The target is the archaeal large ribosomal subunit protein uL13, or possibly one domain of it.

Target sequence: MTEKIIIDAEGGVMGRIAAFAAKQALFGKEVVIVNCEHAAITGSPRRIIEGYQQKRGRGGTAQRGPYFPKSPERVMKRTVRGMLSHTQFRGRAAFKRVICYDAVPAEYQASKKTSMKREIKTKSINLARLSREL

Starting antibody Fv, with heavy (HC) and light (LC) chains each numbered sequentially: VH: EVQLVESGGGLVQPGGSLRLSCAASGYTFGDYYLNWVRQAPGKGLEWVGDIDPDIDVTNYNQNFKDRFTISRDKSKNTAYLQMNSLRAEDTAVYYCARDVTIYGGLIYFDYWGQGTLVTVSS VL: DIQMTQSPSSLSASVGDRVTITCRASESISYGGNNYLNWFQQKPGKAPKLLIYSASSLQSGVPSRFSGSGSGTDFTLTISSLQPEDFATYYCHQLGDGLTAFGQGTKVEIK

Backbone model:
Amino acid sequence: MTEKIIIDAEGGVMGRIAAFAAKQALFGKEVVIVNCEHAAITGSPRRIIEGYQQKRGRGGTAQRGPYFPKSPERVMKRTVRGMLSHTQFRGRAAFKRVICYDAVPAEYQASKKTSMKREIKTKSINLARLSREL
Amino acid sequence: EVQLVESGGGLVQPGGSLRLSCAASGYTFGDYYLNWVRQAPGKGLEWVGDIDPDIDVTNYNQNFKDRFTISRDKSKNTAYLQMNSLRAEDTAVYYCARDVTIYGGLIYFDYWGQGTLVTVSS
Amino acid sequence: DIQMTQSPSSLSASVGDRVTITCRASESISYGGNNYLNWFQQKPGKAPKLLIYSASSLQSGVPSRFSGSGSGTDFTLTISSLQPEDFATYYCHQLGDGLTAFGQGTKVEIK
Repeated sequence: MTEKIIIDAEGGVMGRIAAFAAKQALFGKEVVIVNCEHAAITGSPRRIIEGYQQKRGRGGTAQRGPYFPKSPERVMKRTVRGMLSHTQFRGRAAFKRVICYDAVPAEYQASKKTSMKREIKTKSINLARLSREL
Repeated sequence: EVQLVESGGGLVQPGGSLRLSCAASGYTFGDYYLNWVRQAPGKGLEWVGDIDPDIDVTNYNQNFKDRFTISRDKSKNTAYLQMNSLRAEDTAVYYCARDVTIYGGLIYFDYWGQGTLVTVSS
Repeated sequence: DIQMTQSPSSLSASVGDRVTITCRASESISYGGNNYLNWFQQKPGKAPKLLIYSASSLQSGVPSRFSGSGSGTDFTLTISSLQPEDFATYYCHQLGDGLTAFGQGTKVEIK
């Protein structure tokens, strides 16, 4: 039986959630991440926003424009992708096992969810706010 | 500074049960995966399973999935290996080992405990 | 499941010899620019000790005569000048999806 984990990203740290999801997917588990819009990135909000804006708006370089996503679920999924090999079958198969949502879709409203919420004692910004600033 | 100390090994009859403990200190317990690895006498190393101590999620080597359960008590900075329906081939030294970090990056066991011996014999 | 095959199973060498141990994975263990392959040394009655992580990075406190190389499926541990304290069993290691992730070991004996 294929194990499925539903992660509630609310109040959790994005990098922690993404690393966990990548590991579970490599073990063959299906991973659903809900409430991605409420996940946090720790650090100065200004510096985080500026950093992501730079990744999106790197105009003037010799290469194609930025392909960095704006929506919270795509930012989370891109972060998971960075922890997996997209050029290897195993990494691509694991990546396909990870599904992200900005909020909680109807089919998962009543589902048991693993909380990754933690008290964040430092400056942070959530993905909804980050998305608005991109 | 990082220490992992296993305990709870001993002699047990076939069909019996035993719970091993791994007490962790010198680091933030919830920030690193904790692993159980065993070694039968004269044999190589065999991974048993791991736990994310922050959220209590486990992975198992499929050979042990039905008989062994990994758990933890965050208040004691301790992980456990519950072994049931023990067999003679489960005789081994059982180690706990810390993985680098739950925040991603490289995966390797940087600190190991001293091991605890489990002997399954009539 | 990823199988790890380590070669040779044992060897004998003299102090000062160059020793090479290989480890082969049944599929690539390189992801995101990282090689998920470690090398451990184990002496009798002791816990394993990490020597090399990420295929080629030397762990703190490990002598520079130890080195690792390789990527993808093929990896090598080299001891450039064998010392008496290097008598041990050496294991390669990777984290697999539900498999035992260690090679079977290579016992290094001093002649």

Every structure and outcome described here is a computational prediction, and none has been measured at the bench.

## Trial 1: HC position 30

HC G30->Y is predicted to be helpful, and the variant replaces the starting design as the incumbent. The glycine in CDR-H1 has no steady partner, whereas the tyrosine lies against target R118 and hydrogen-bonds to it through the backbone. HC D54 also gains a salt bridge to that arginine, so fuller engagement of R118 probably explains the gain.

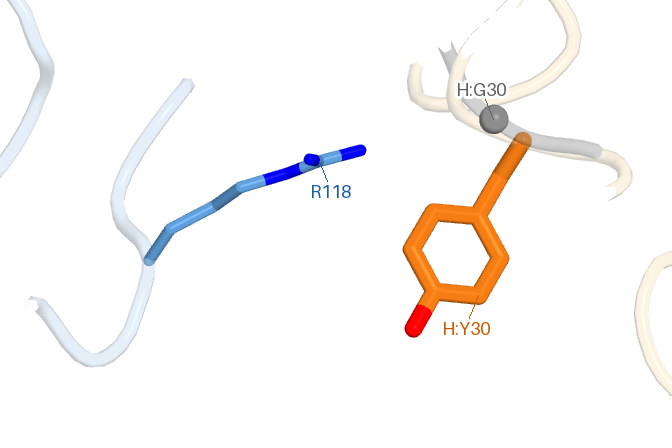
HC G30->Y beside target R118, with the old side chain gray, the new one orange and the target blue. These views use one predicted model apiece and draw its polar contacts as dashes; the text follows the consensus of the predictions, so the two can differ.

## Trial 2: HC 55 and 104, LC 28

With HC I55->Y, HC G104->D and LC S28->K, predicted binding is far weaker, and the incumbent stays. In CDR-H2, HC I55 rests on target F20, T114 and M116; HC G104 grazes target A19, and the LC S28 backbone bonds to target Q88. The variant cannot be placed reliably. Tyrosine may be too bulky for its site, but no single change can be blamed.

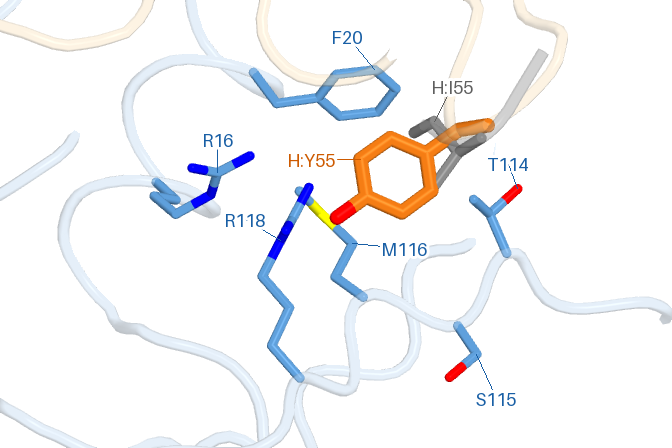
HC I55->Y among target residues including F20, T114 and M116.

## Trial 3: HC 33 and 105, LC 99

HC Y33->P, HC G105->P and LC L99->Q together increase predicted affinity, and all are carried forward. HC P105 gives CDR-H3 a new hydrophobic contact with target L26 and M83. Meanwhile, HC position 33 releases target K23, LC position 99 releases target F27 and R90, and other contacts with target R16 and V13 disappear. The new packing may outweigh these losses, although it is not tested alone.

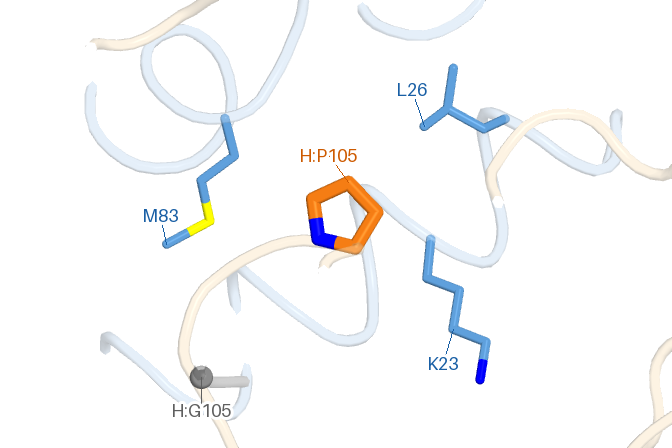
HC G105->P near target K23, L26 and M83, with the old binder laid onto the new pose.

## Trial 4: HC 107, LC 31 and 97

The combination of HC I107->Y, LC Y31->F and LC D97->Y is predicted to be harmless but no better, and is not kept. HC Y107 hydrogen-bonds to target K23, LC Y97 adds target L26 and Q88 to its R90 contact, and LC F31 preserves the packing against target M83, L84 and S85. The contacts do not explain why these additions bring no gain.

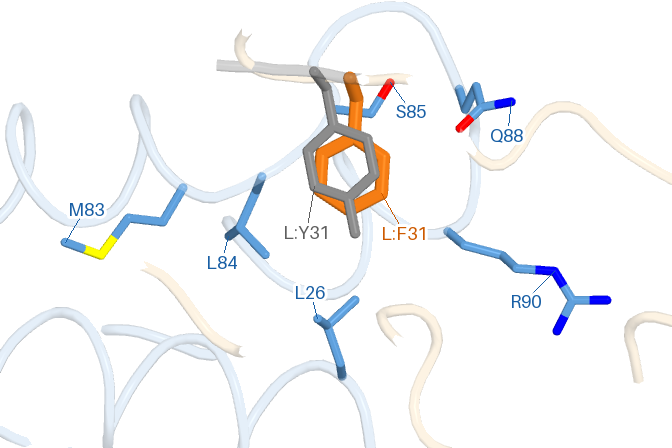
LC Y31->F with nearby target residues, including M83, L84 and S85.

## Trial 5: HC 30, 52 and 59

Predicted affinity decreases sharply with HC Y30->L, D52->N and N59->K, which are discarded. In the incumbent, the first two positions only brush the target, while HC N59 in CDR-H2 hydrogen-bonds to target Q24 and K29 and leans on F27. The variant has no dependable pose. Repulsion between the new lysine and target K29 is one possible cause.

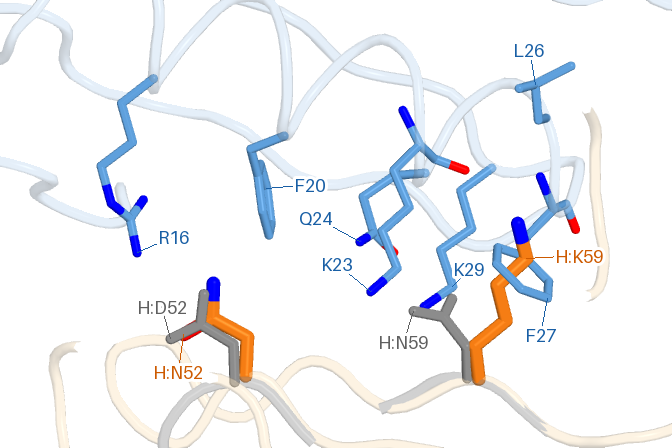
HC N59->K and D52->N laid onto the earlier pose, near target F20, Q24, F27 and K29.

## Trial 6: HC 55 and 99, LC 27

HC I55->M, HC D99->E and LC E27->Y make predicted binding far stronger, giving a new incumbent. The flexible methionine reaches target M116 as well as F20 and T114. In CDR-H3, the longer glutamate forms a salt bridge with target K23, which aspartate hardly reached. In CDR-L1, tyrosine trades a salt bridge with target R90 for packing and a hydrogen bond. Elsewhere, HC D52, HC V57 and LC L95 settle against target F20, K29 and F27, respectively. Better reach plausibly contributes, but the credit belongs to the set.

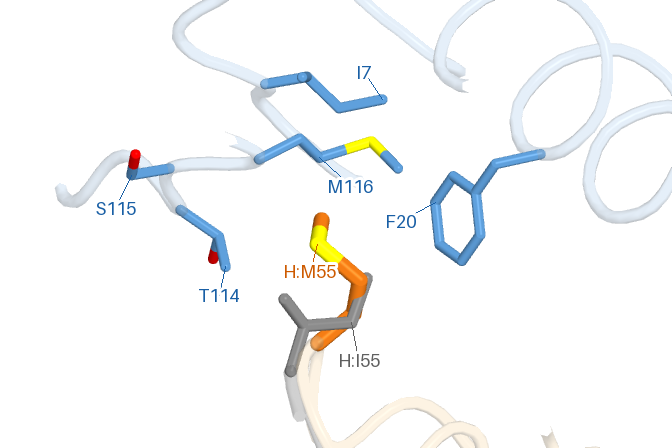
HC I55->M with target I7, F20, T114, S115 and M116.

## Trial 7: HC position 59

HC N59->P is predicted to be very harmful and is rejected. No reliable complex emerges. Proline lacks the amide that bonds to target Q24 and K29, and it may also distort CDR-H2. Loss of that amide would fit the earlier lysine variant too.

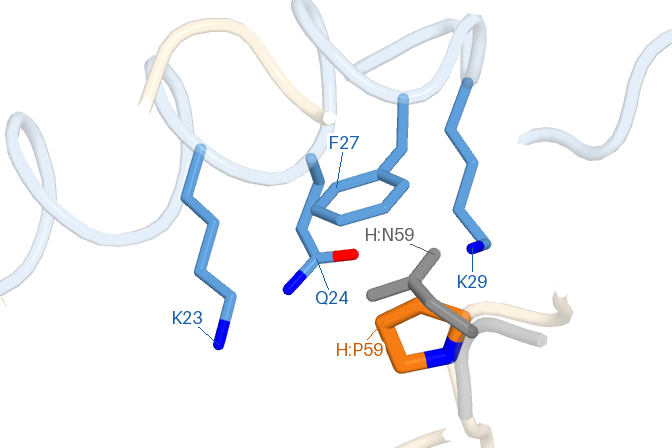
HC N59->P laid onto the earlier pose, with target K23, Q24, F27 and K29.

## Trial 8: LC position 55

LC A55->V leaves predicted affinity about the same, so the incumbent stands. Neither residue at this CDR-L2 position touches the target steadily, and new CDR-L1 contacts with target L26, S85 and Q88 bring no evident benefit.

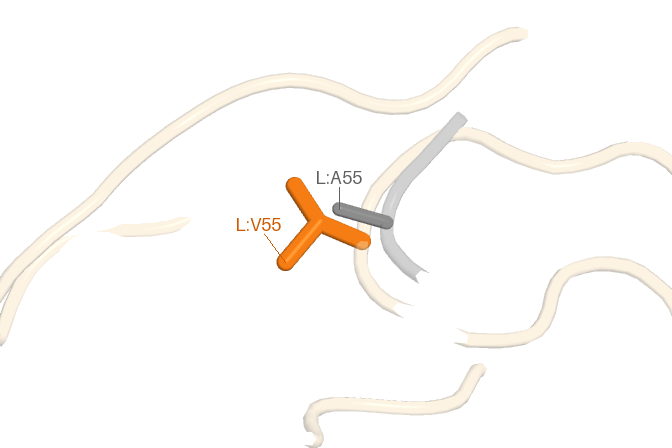
LC A55->V, with no target residue close enough to draw.

## Trial 9: LC position 31

LC Y31->N is predicted to be harmless, though it is not adopted. Asparagine stays against target S85 and replaces packing on L84 with a hydrogen bond to its backbone. This target loop appears to accept either an aromatic ring or a small polar group.

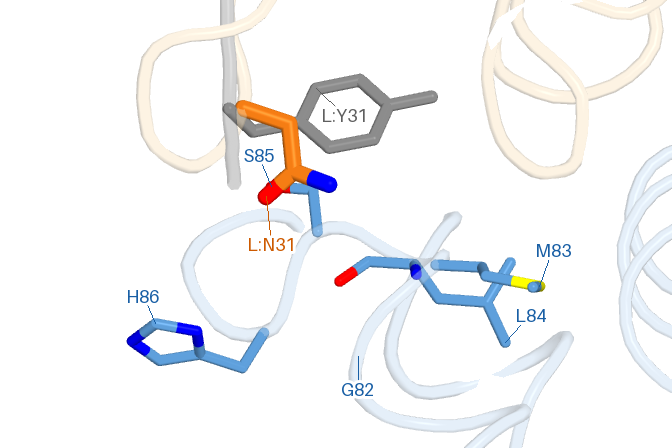
LC Y31->N beside target G82 through H86.

## Trial 10: LC position 27

After LC Y27->D, predicted binding is essentially unchanged, and tyrosine is retained. Aspartate forms a salt bridge with target R90 and a hydrogen bond with Q88, which seem to compensate for the tyrosine's packing and hydrogen bond to R90.

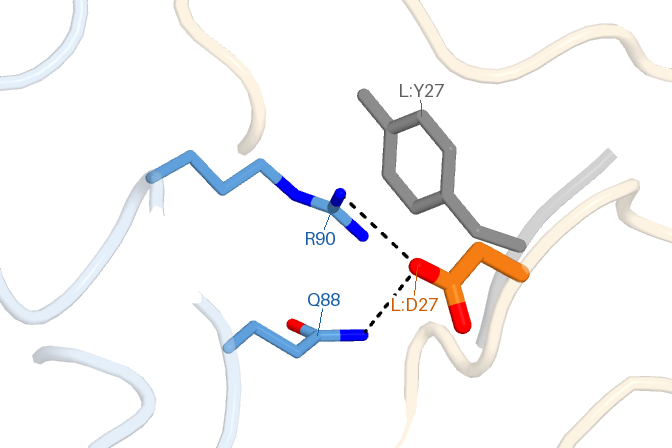
LC Y27->D with target Q88 and R90.

## Trial 11: HC 52 and 101, LC 27

HC D52->W, HC T101->N and LC Y27->I greatly decrease predicted affinity and are dropped. The tryptophan in CDR-H2 lies against target F20 and K23, HC N101 has no steady partner, and LC I27 meets target Q88 instead of R90. CDR-H3 also loses packing against target L26 and M83. The large ring may disturb the fit, though its effect is not isolated.

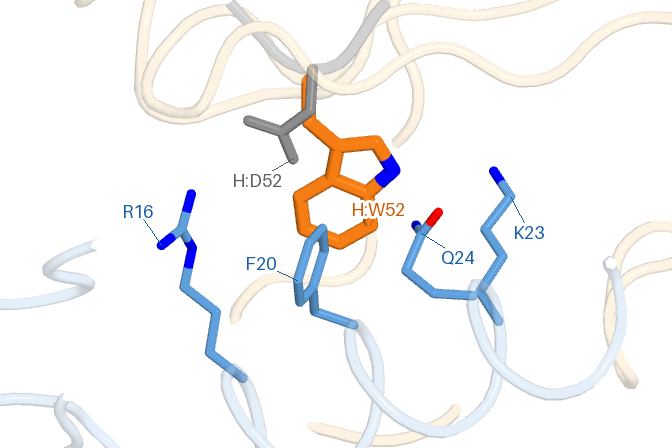
HC D52->W with target R16, F20, K23 and Q24.

## Trial 12: HC position 52

With HC D52->G alone, predicted binding is far weaker, and the incumbent remains. Glycine gives up the contact with target F20, which HC P53 takes over, and HC P105 loses target M83. Since tryptophan keeps F20 and its variant also fares badly, aspartate may offer more than packing, perhaps charge or loop support.

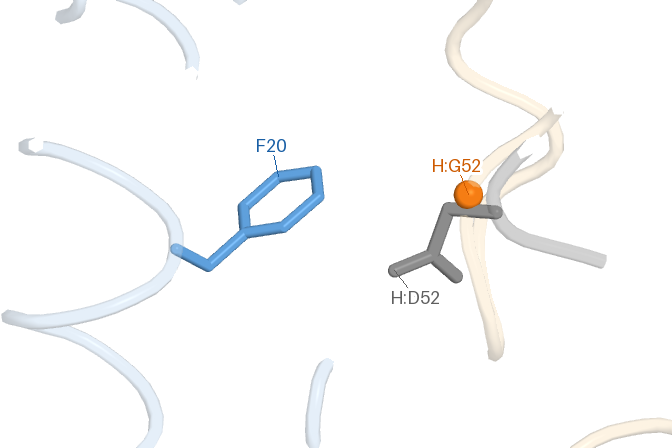
HC D52->G beside target F20.

## Trial 13: HC 52, 99 and 101

Together, HC D52->I, E99->Q and T101->A are predicted to be very harmful, and none is kept. Isoleucine still meets target F20, but neutral glutamine forfeits the salt bridge to target K23, and alanine loses a glancing contact with target A19. The pose shifts, and HC P105 leaves target L26 and M83. Removing either acid could be responsible.

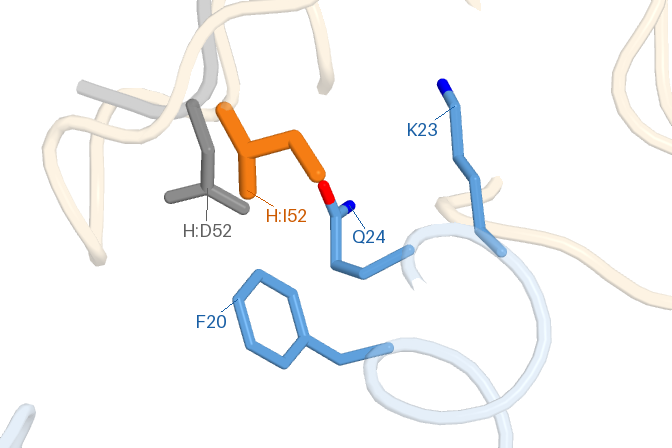
HC D52->I with target F20, K23 and Q24.

## Trial 14: HC 50, LC 95 and 98

Predicted affinity decreases with HC D50->N, LC L95->I and LC G98->N, so the incumbent holds. HC N50 in CDR-H2 cannot form the aspartate's salt bridge to target K23. In CDR-L3, isoleucine loses the leucine's packing against target F27, while LC N98 remains peripheral. Either loss could account for the decline.

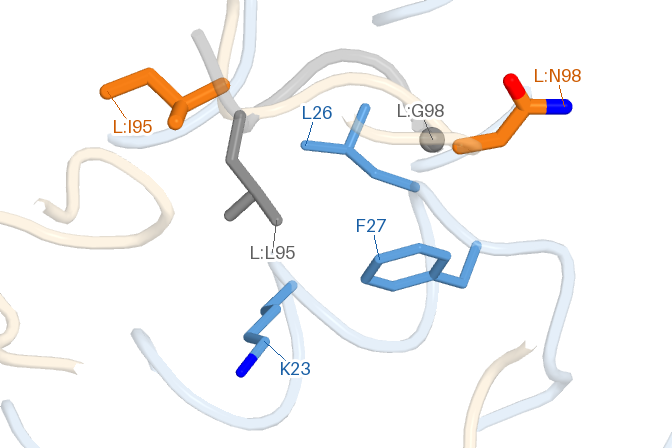
LC G98->N and L95->I with target K23, L26 and F27.

## Trial 15: LC position 36

LC Y36->V is predicted to be neutral and is not carried forward. This CDR-L1 tyrosine only skims target M83, so valine probably sacrifices little by falling out of contact.

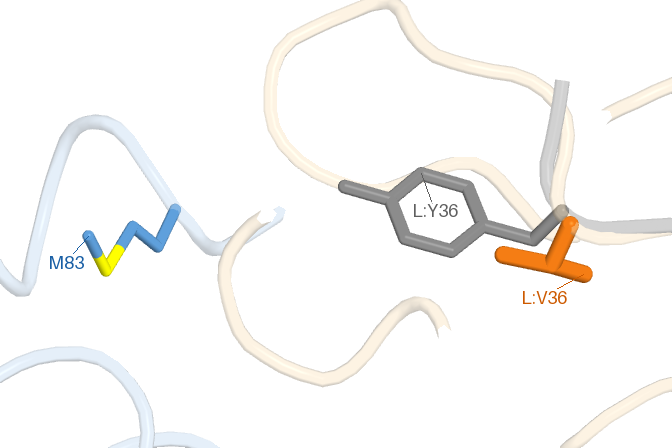
LC Y36->V near target M83.

## Trial 16: HC position 101

HC T101->V makes no appreciable difference to predicted binding, and the incumbent is unchanged. Both side chains just reach target A19 from CDR-H3, suggesting that the threonine hydroxyl contributes little.

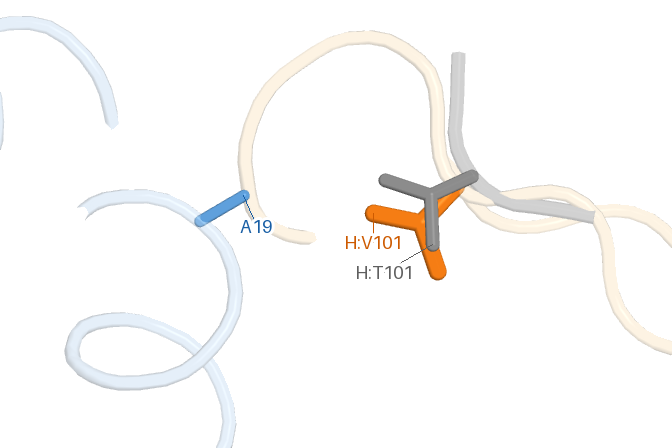
HC T101->V near target A19.

## The final design

The best design is the incumbent from trial 6, whose predicted binding is far stronger than that of the start. It carries HC G30->Y, Y33->P, I55->M, D99->E and G105->P, with LC E27->Y and L99->Q.

Final sequence: VH: EVQLVESGGGLVQPGGSLRLSCAASGYTFYDYPLNWVRQAPGKGLEWVGDIDPDMDVTNYNQNFKDRFTISRDKSKNTAYLQMNSLRAEDTAVYYCAREVTIYGPLIYFDYWGQGTLVTVSS VL: DIQMTQSPSSLSASVGDRVTITCRASYSISYGGNNYLNWFQQKPGKAPKLLIYSASSLQSGVPSRFSGSGSGTDFTLTISSLQPEDFATYYCHQLGDGQTAFGQGTKVEIK

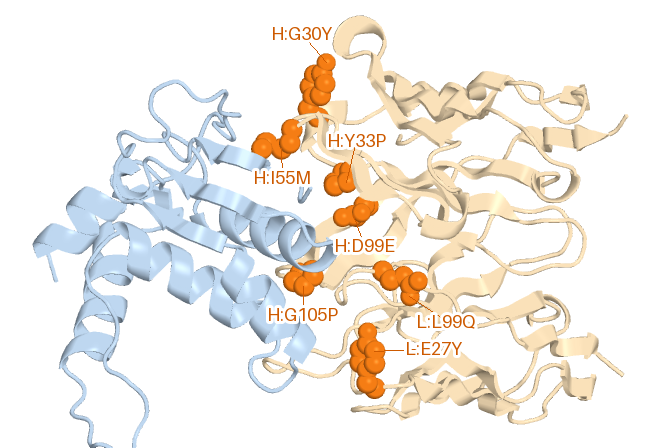
The final complex, with the target pale blue, the binder pale orange and side chains that differ from the start as orange spheres.

## What the predictions favor

The predictions favor acidic side chains facing the target's basic residues: HC D50 and E99 at target K23, HC D31 at R16 and R118, and HC D54 at R118. They also favor aspartate at HC 52 beside target F20, asparagine at HC 59 bonding to target Q24 and K29, and tyrosine over glycine at HC 30.

Nonpolar side chains of moderate size complete the interface, with HC M55 and V57 around target F20, HC P105 against target L26 and M83, and LC L95 joining the larger HC W47 at target F27. CDR-L1 is more permissive, accepting tyrosine or aspartate at LC 27 and tyrosine or asparagine at LC 31.

The clearest changes to avoid are replacements of HC D52 or N59. Neutralizing the partners of target K23 or placing tyrosine at HC 55 also looks unfavorable, although that evidence comes only from combined changes.